The target is a CopG family ribbon-helix-helix protein from Rhodobacterales.

Target sequence: MKQIVLGLPPELADALDHLCGRNEAAIGDILREALRNDLKRRTRARADRAARQHGPLRARLTEDFEDAVDWYDLQSRLRKKGYQFVRHGGGLSLRDAEDQHICNGADLGYSHAQLTRRFGRQIPRTVSTFALAS

Starting binder sequence: SKLVEFAKENYSKLDDPDDPTAGLYRNIPAEVLAGASEEAIEAFGKAYSELLDIAEKNNFEPDDEYVDSLSFKVVAV

Every structure here, and every rise, fall or lack of change in binding, is a computational estimate rather than a measurement.

## Step 1

Q: The binder's Phe44, in helix 4, rests against target Leu8 and Leu12, while its loop residue Glu61 meets the target around Gly90 and His112. What happens with glutamate in place of Phe44 and lysine in place of Glu61?

A: Computed binding goes down sharply, so the starting design remains the baseline. No reliable bound arrangement emerges. Burying a charge among leucines is a plausible cause, but the two substitutions are not tested separately.

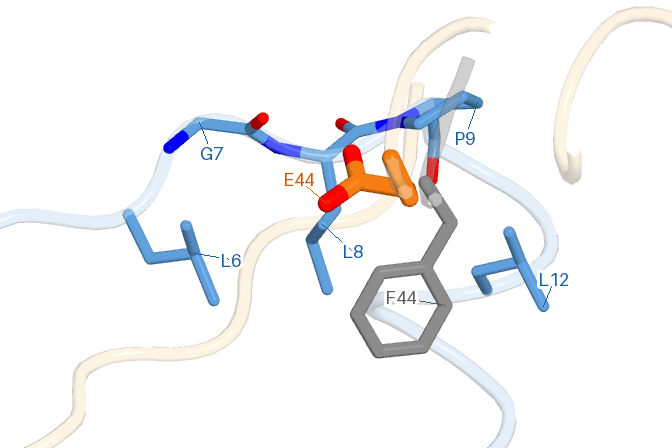
Glutamate in place of Phe44, overlaid on the earlier pose near target Leu8 and Leu12, with the old side chain gray, the new one orange and target residues blue. Here and below, any dashes link polar atoms that lie close in one sampled model; only those that persist from model to model count as bonds in the text.

## Step 2

Q: Ser37, in a binder loop, hydrogen-bonds to target Glu11 through both backbone and side chain. How does alanine in place of Ser37 fare?

A: It comes out far behind in the prediction, with no dependable placement on the target. The lost hydroxyl may both hold Glu11 and stabilize the start of the binder's next helix.

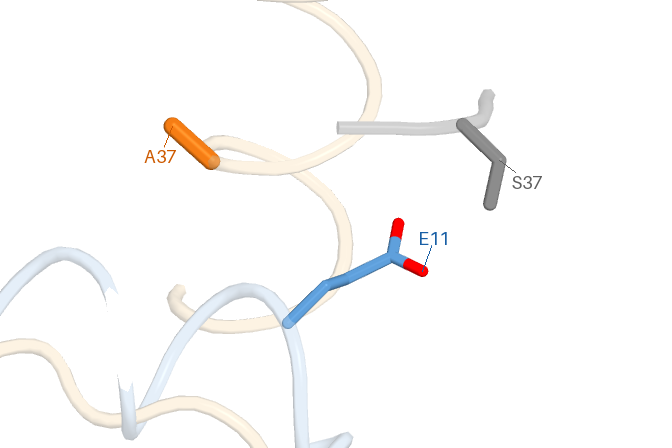
Alanine in place of Ser37, overlaid on the earlier pose beside target Glu11.

## Step 3

Q: The binder's loop residue Phe60 touches a target patch including His88, Leu92 and His101. What does tryptophan in place of Phe60 do?

A: Computed binding holds about level, and the baseline stays. The tryptophan lies against target Leu35 instead, while binder Leu52 loses contact with target Leu35 and Leu39. The gains and losses may cancel.

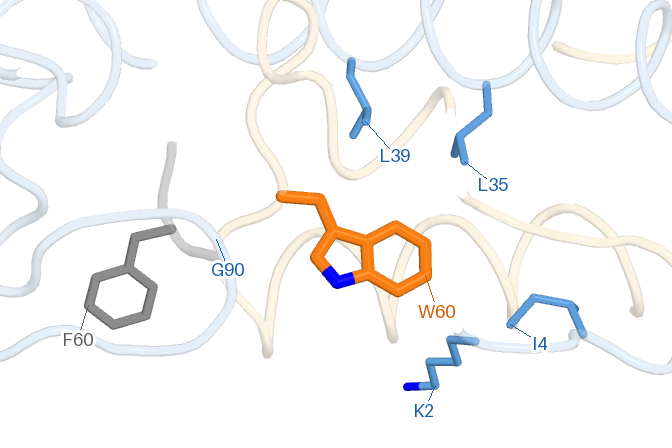
Tryptophan in place of Phe60 near target Leu35 and Leu39, with the old binder overlaid on the new pose.

## Step 4

Q: Val67, in binder helix 5, sits against target Arg32 and Arg36. What follows from glutamate in place of Val67?

A: The variant comes out behind in the prediction, and its position on the target is uncertain. Despite the nearby positive charges, this site probably favors nonpolar contact with the arginines' hydrocarbon stems.

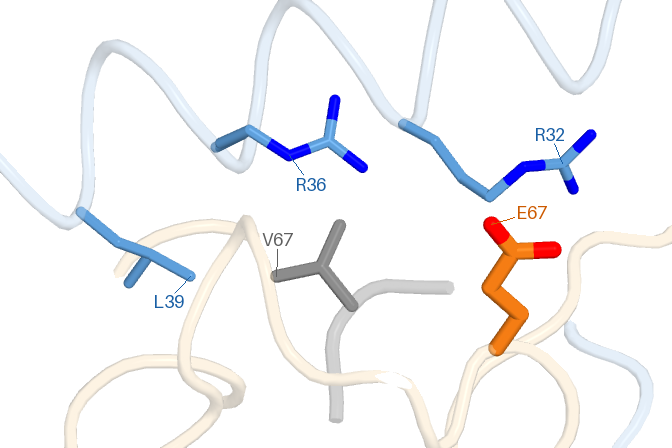
Glutamate in place of Val67, overlaid on the earlier pose near target Arg32 and Arg36.

## Step 5

Q: Asp68, also in binder helix 5, forms a salt bridge with target Arg36. What about glutamate in place of Asp68?

A: The prediction is essentially unchanged, and aspartate stays. Glutamate makes the same bridge, suggesting that the flexible arginine accommodates either length of acid.

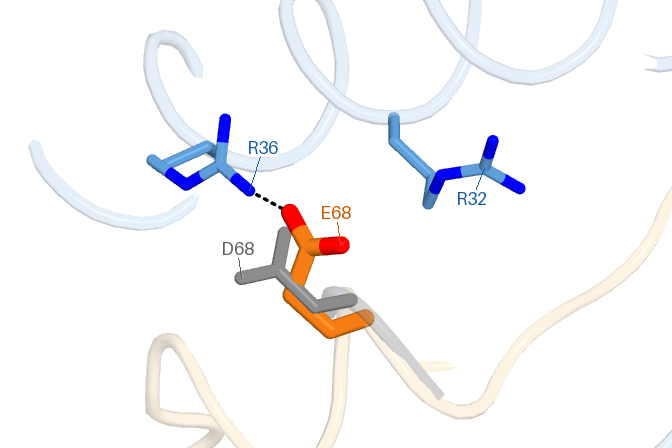
Glutamate in place of Asp68, with target Arg32 and Arg36.

## Step 6

Q: Leu33, in binder helix 3, grazes target Leu12, and Glu56, in helix 4, lies against target Arg42 in a salt bridge. How do serine in place of Leu33 and aspartate in place of Glu56 fare?

A: Together they send computed binding far down, leaving no trustworthy model of the complex. Serine may weaken the binder's core, or the shorter acid may reach Arg42 poorly; their effects cannot be separated.

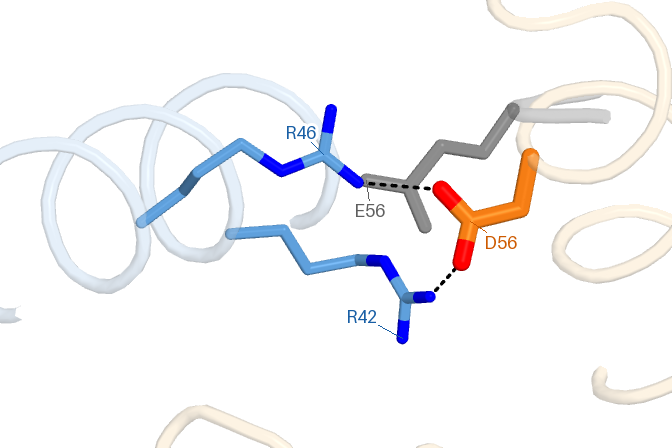
Aspartate in place of Glu56, with target Arg42 and Arg46.

## Step 7

Q: Asp63, in binder helix 5, has no consistent contact with the target. What does isoleucine in place of Asp63 do?

A: Computed binding goes up, and this becomes the baseline. Isoleucine nestles against target Arg36, Leu39 and Lys40, and binder Glu56 gains a salt bridge to target Arg46, though contacts with target His88 and Gly90 are lost. Covering the leucine and the neighboring hydrocarbon stems likely explains the gain.

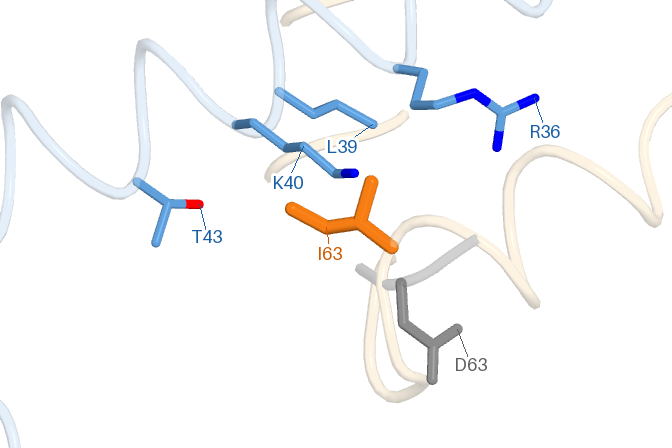
Isoleucine in place of Asp63, with target Arg36, Leu39 and Lys40.

## Step 8

Q: Phe72, on the binder's strand, contacts target Ile4, Gly28, Leu31 and Arg32. What happens with leucine in place of Phe72?

A: The two designs come out about even in the prediction, so phenylalanine stays. Leucine still reaches Ile4, Leu31 and Arg32, suggesting that an aromatic ring is dispensable.

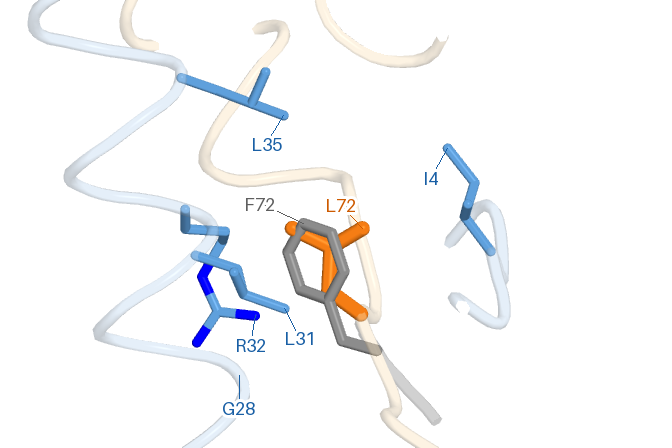
Leucine in place of Phe72, with target Ile4, Leu31 and Arg32.

## Step 9

Q: In that same pocket between the target's strand and helix, how does valine in place of the binder's Phe72 fare?

A: Computed binding again holds steady, as does the baseline. Valine retains only the contact with target Leu31, while binder Val74 picks up target Ile27. A small hydrophobic side chain appears sufficient.

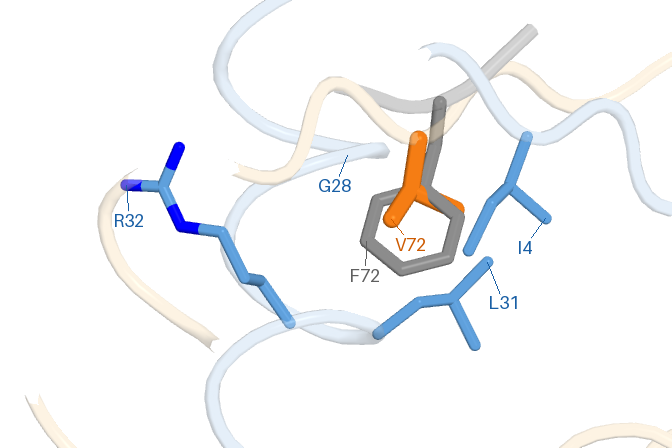
Valine in place of Phe72 near target Ile4 and Leu31, with the old binder overlaid on the new pose.

## Step 10

Q: Asp64, in binder helix 5, makes salt bridges to target Arg36 and Lys40. What follows from tyrosine in place of Asp64?

A: The prediction is roughly a tie, and aspartate is retained. Tyrosine lies along target Arg36, Leu39 and Lys40, while binder Ile63 loses its contact with Leu39. The new packing may simply offset what is given up.

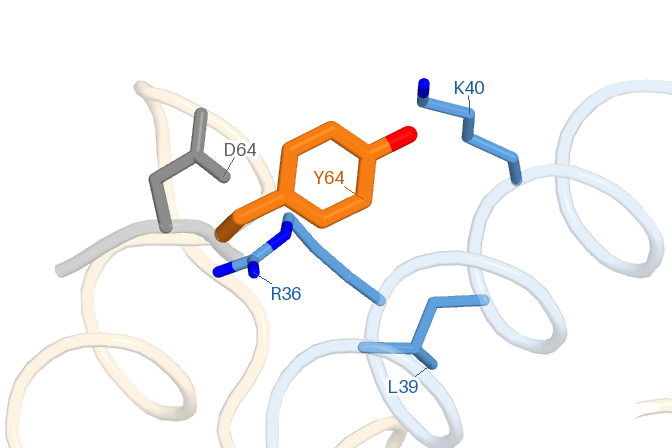
Tyrosine in place of Asp64, with target Arg36, Leu39 and Lys40.

## Step 11

Q: The binder's Phe72 still sits among target Ile4, Gly28, Leu31 and Arg32. What does glycine in place of Phe72 do?

A: Computed binding goes down. Glycine only brushes the pocket. Since leucine and valine are tolerated, the likely problem is having no side chain at all, which leaves a gap and may loosen the strand.

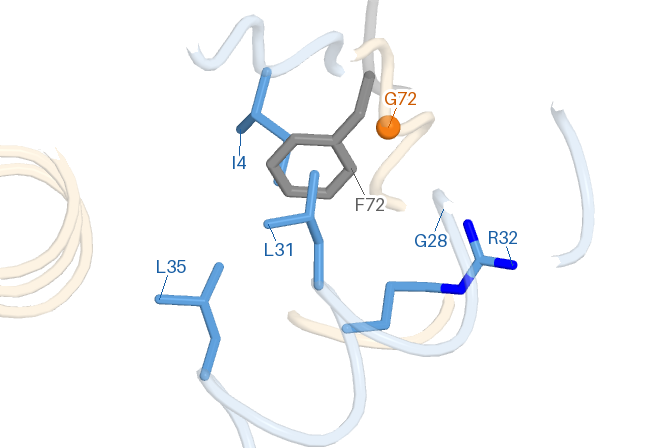
Glycine in place of Phe72, with target Ile4, Gly28, Leu31 and Arg32.

## Step 12

Q: Glu31, in binder helix 3, makes glancing contact with target Leu19. What about tryptophan in place of Glu31?

A: It comes out behind in the prediction. The ring reaches target Leu16, Leu19 and Ile30, but binder Pro29 loses its hold on the latter two. Tryptophan may be displacing a neighbor that fits better.

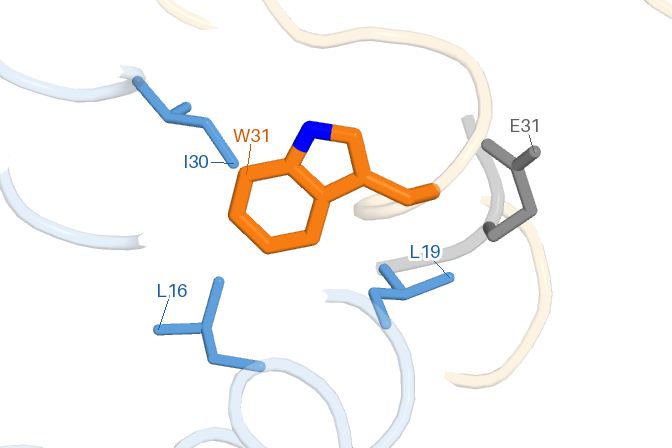
Tryptophan in place of Glu31, with target Leu16, Leu19 and Ile30.

## Step 13

Q: In binder helix 4, Phe44 touches target Leu8 and Leu12, while Tyr48 touches target Leu35 and hydrogen-bonds to Asp38 and the Ala34 backbone. What happens with methionine in place of Phe44 and aspartate in place of Tyr48?

A: Computed binding goes down steeply. Methionine keeps only Leu12. The new aspartate bridges to target Arg42 but sits near target Asp38, and binder Asn27 loses its hydrogen bonds to target Asn37 and Asp38. Charge repulsion and reduced packing could both contribute.

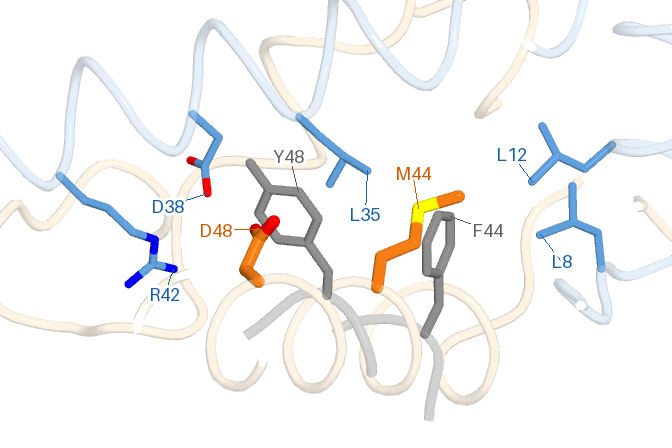
Methionine in place of Phe44 and aspartate in place of Tyr48 near target Leu12, Asp38 and Arg42, with the old binder overlaid on the new pose.

## Step 14

Q: The binder's loop residue Ile28 skims target Ile30 and Leu31, and its Ser69, in helix 5, shares a backbone hydrogen bond with target Lys2. How do alanine in place of Ile28 and glutamine in place of Ser69 fare?

A: The pair falls behind in the prediction. Glutamine preserves the backbone bond, alanine makes no lasting target contact, and binder Asn27 loses its bond to target Asp38. Isoleucine may support that loop, though neither substitution is tested alone.

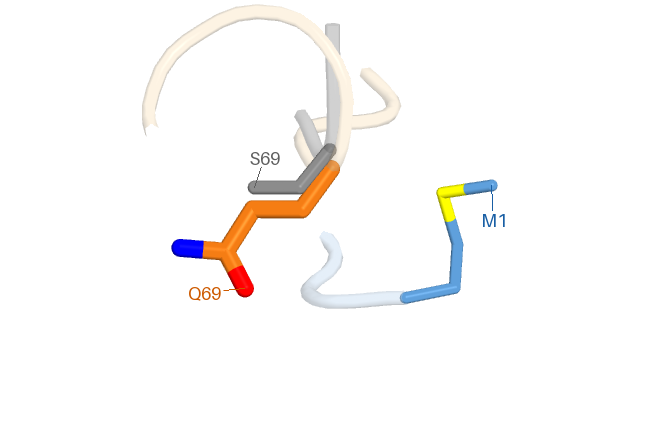
Glutamine in place of Ser69, with target Met1.

## Step 15

Q: Ala76, on the binder's strand, touches target Pro10. What does proline in place of Ala76 do?

A: It comes out ahead in the prediction and joins the baseline. Proline touches the same residue, so its own contacts do not explain the gain; its ring may steady the strand's end. Elsewhere, binder Leu51 gains contact with target Leu6, while binder Asp53 loses its bridge to target Arg42.

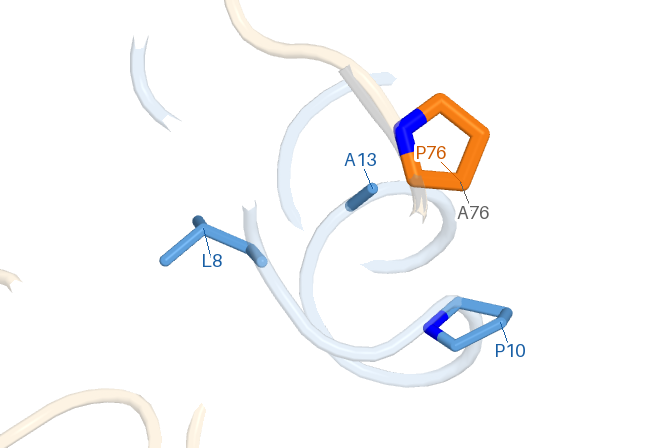
Proline in place of Ala76, with target Leu8, Pro10 and Ala13.

## Step 16

Q: The binder's loop residue Asp18 forms a salt bridge with target Arg49, while its Ile54, in helix 4, has no regular target partner. What follows from tyrosine in place of Asp18 and leucine in place of Ile54?

A: Computed binding goes up, and both substitutions enter the baseline. Tyrosine lies against target Arg42 and hydrogen-bonds to Arg46, while leucine lightly brushes target Lys2 and Ile4. Tyrosine's ring and hydroxyl plausibly suit these arginines, but the gain belongs to the pair.

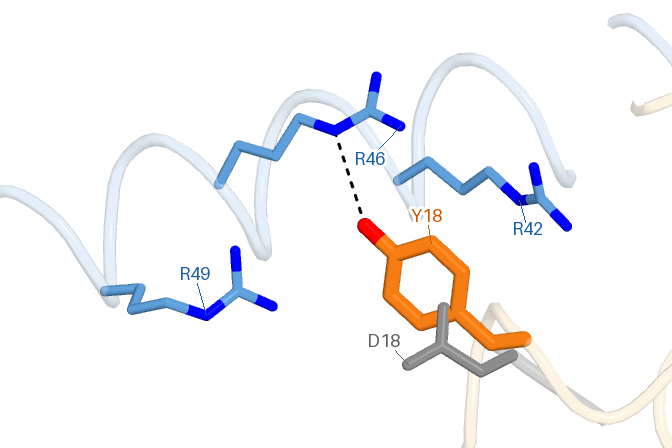
Tyrosine in place of Asp18, with target Arg42, Arg46 and Arg49.

## Step 17

Q: In binder helix 4, Leu51 contacts target Ile4, Leu6 and Leu35, and Leu52 contacts target Leu35, Leu39 and Arg42. What happens with phenylalanine in place of Leu51 and serine in place of Leu52?

A: The prediction puts this variant far behind. Phenylalanine keeps Ile4 and Leu35 but loses Leu6, and serine hardly reaches the target. Lost hydrophobic cover, an awkward ring or both may be responsible.

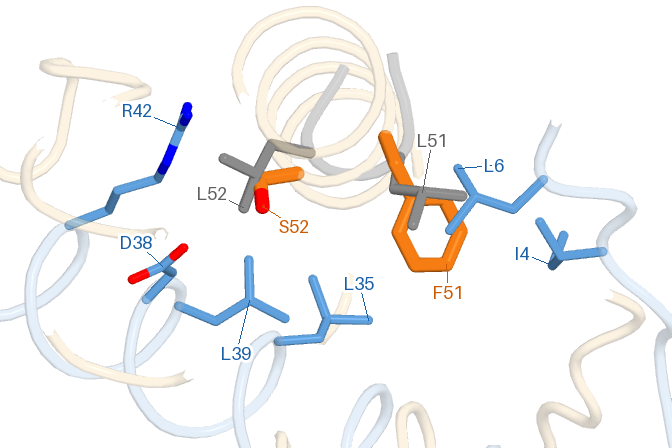
Phenylalanine in place of Leu51 and serine in place of Leu52, with target Ile4, Leu6, Leu35, Leu39 and Arg42.

## What the predictions favor

The best design carries Tyr18, Leu54, Ile63 and Pro76, and comes out far ahead of the start in computed binding.

Final binder sequence: SKLVEFAKENYSKLDDPYDPTAGLYRNIPAEVLAGASEEAIEAFGKAYSELLDLAEKNNFEPIDEYVDSLSFKVVPV

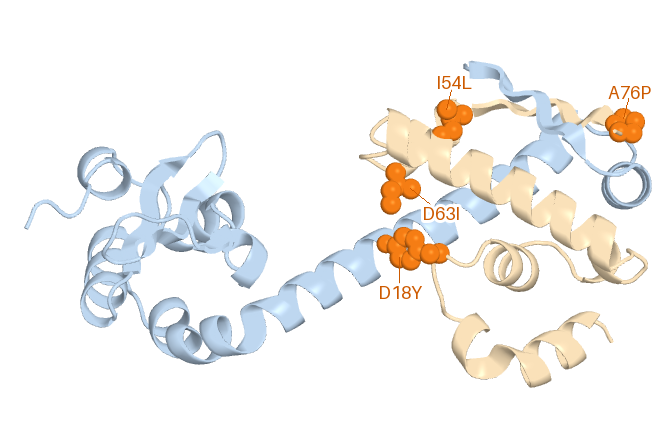
The whole final complex, with the target pale blue, the binder pale orange and side chains that differ from the start as orange spheres.

The predictions favor a binder strand whose backbone, at positions 71, 73, 75 and 77, pairs with the target from Lys2 to Leu8. Binder position 72 needs a hydrophobic side chain, with phenylalanine, leucine and valine about equal, and proline suits position 76.

Along the target's helices, the favored binder keeps Phe44, Tyr48, Leu51 and Leu52, although these are changed only in paired substitutions. Nonpolar side chains at binder positions 63 and 67 cover target Leu39 and the stems of nearby basic residues. The favored polar pattern has binder Ser37 beside target Glu11, Tyr48 bonded to target Asp38, and acids at 56 and 68 facing target arginines. Binder position 64 accepts aspartate or tyrosine, and Tyr18 and Leu54 are favored together.

The predictions argue against alanine at binder position 37, glutamate at 67, glycine at 72 and tryptophan at 31. Less directly, they also argue against charged or small polar residues on the hydrophobic face of binder helix 4.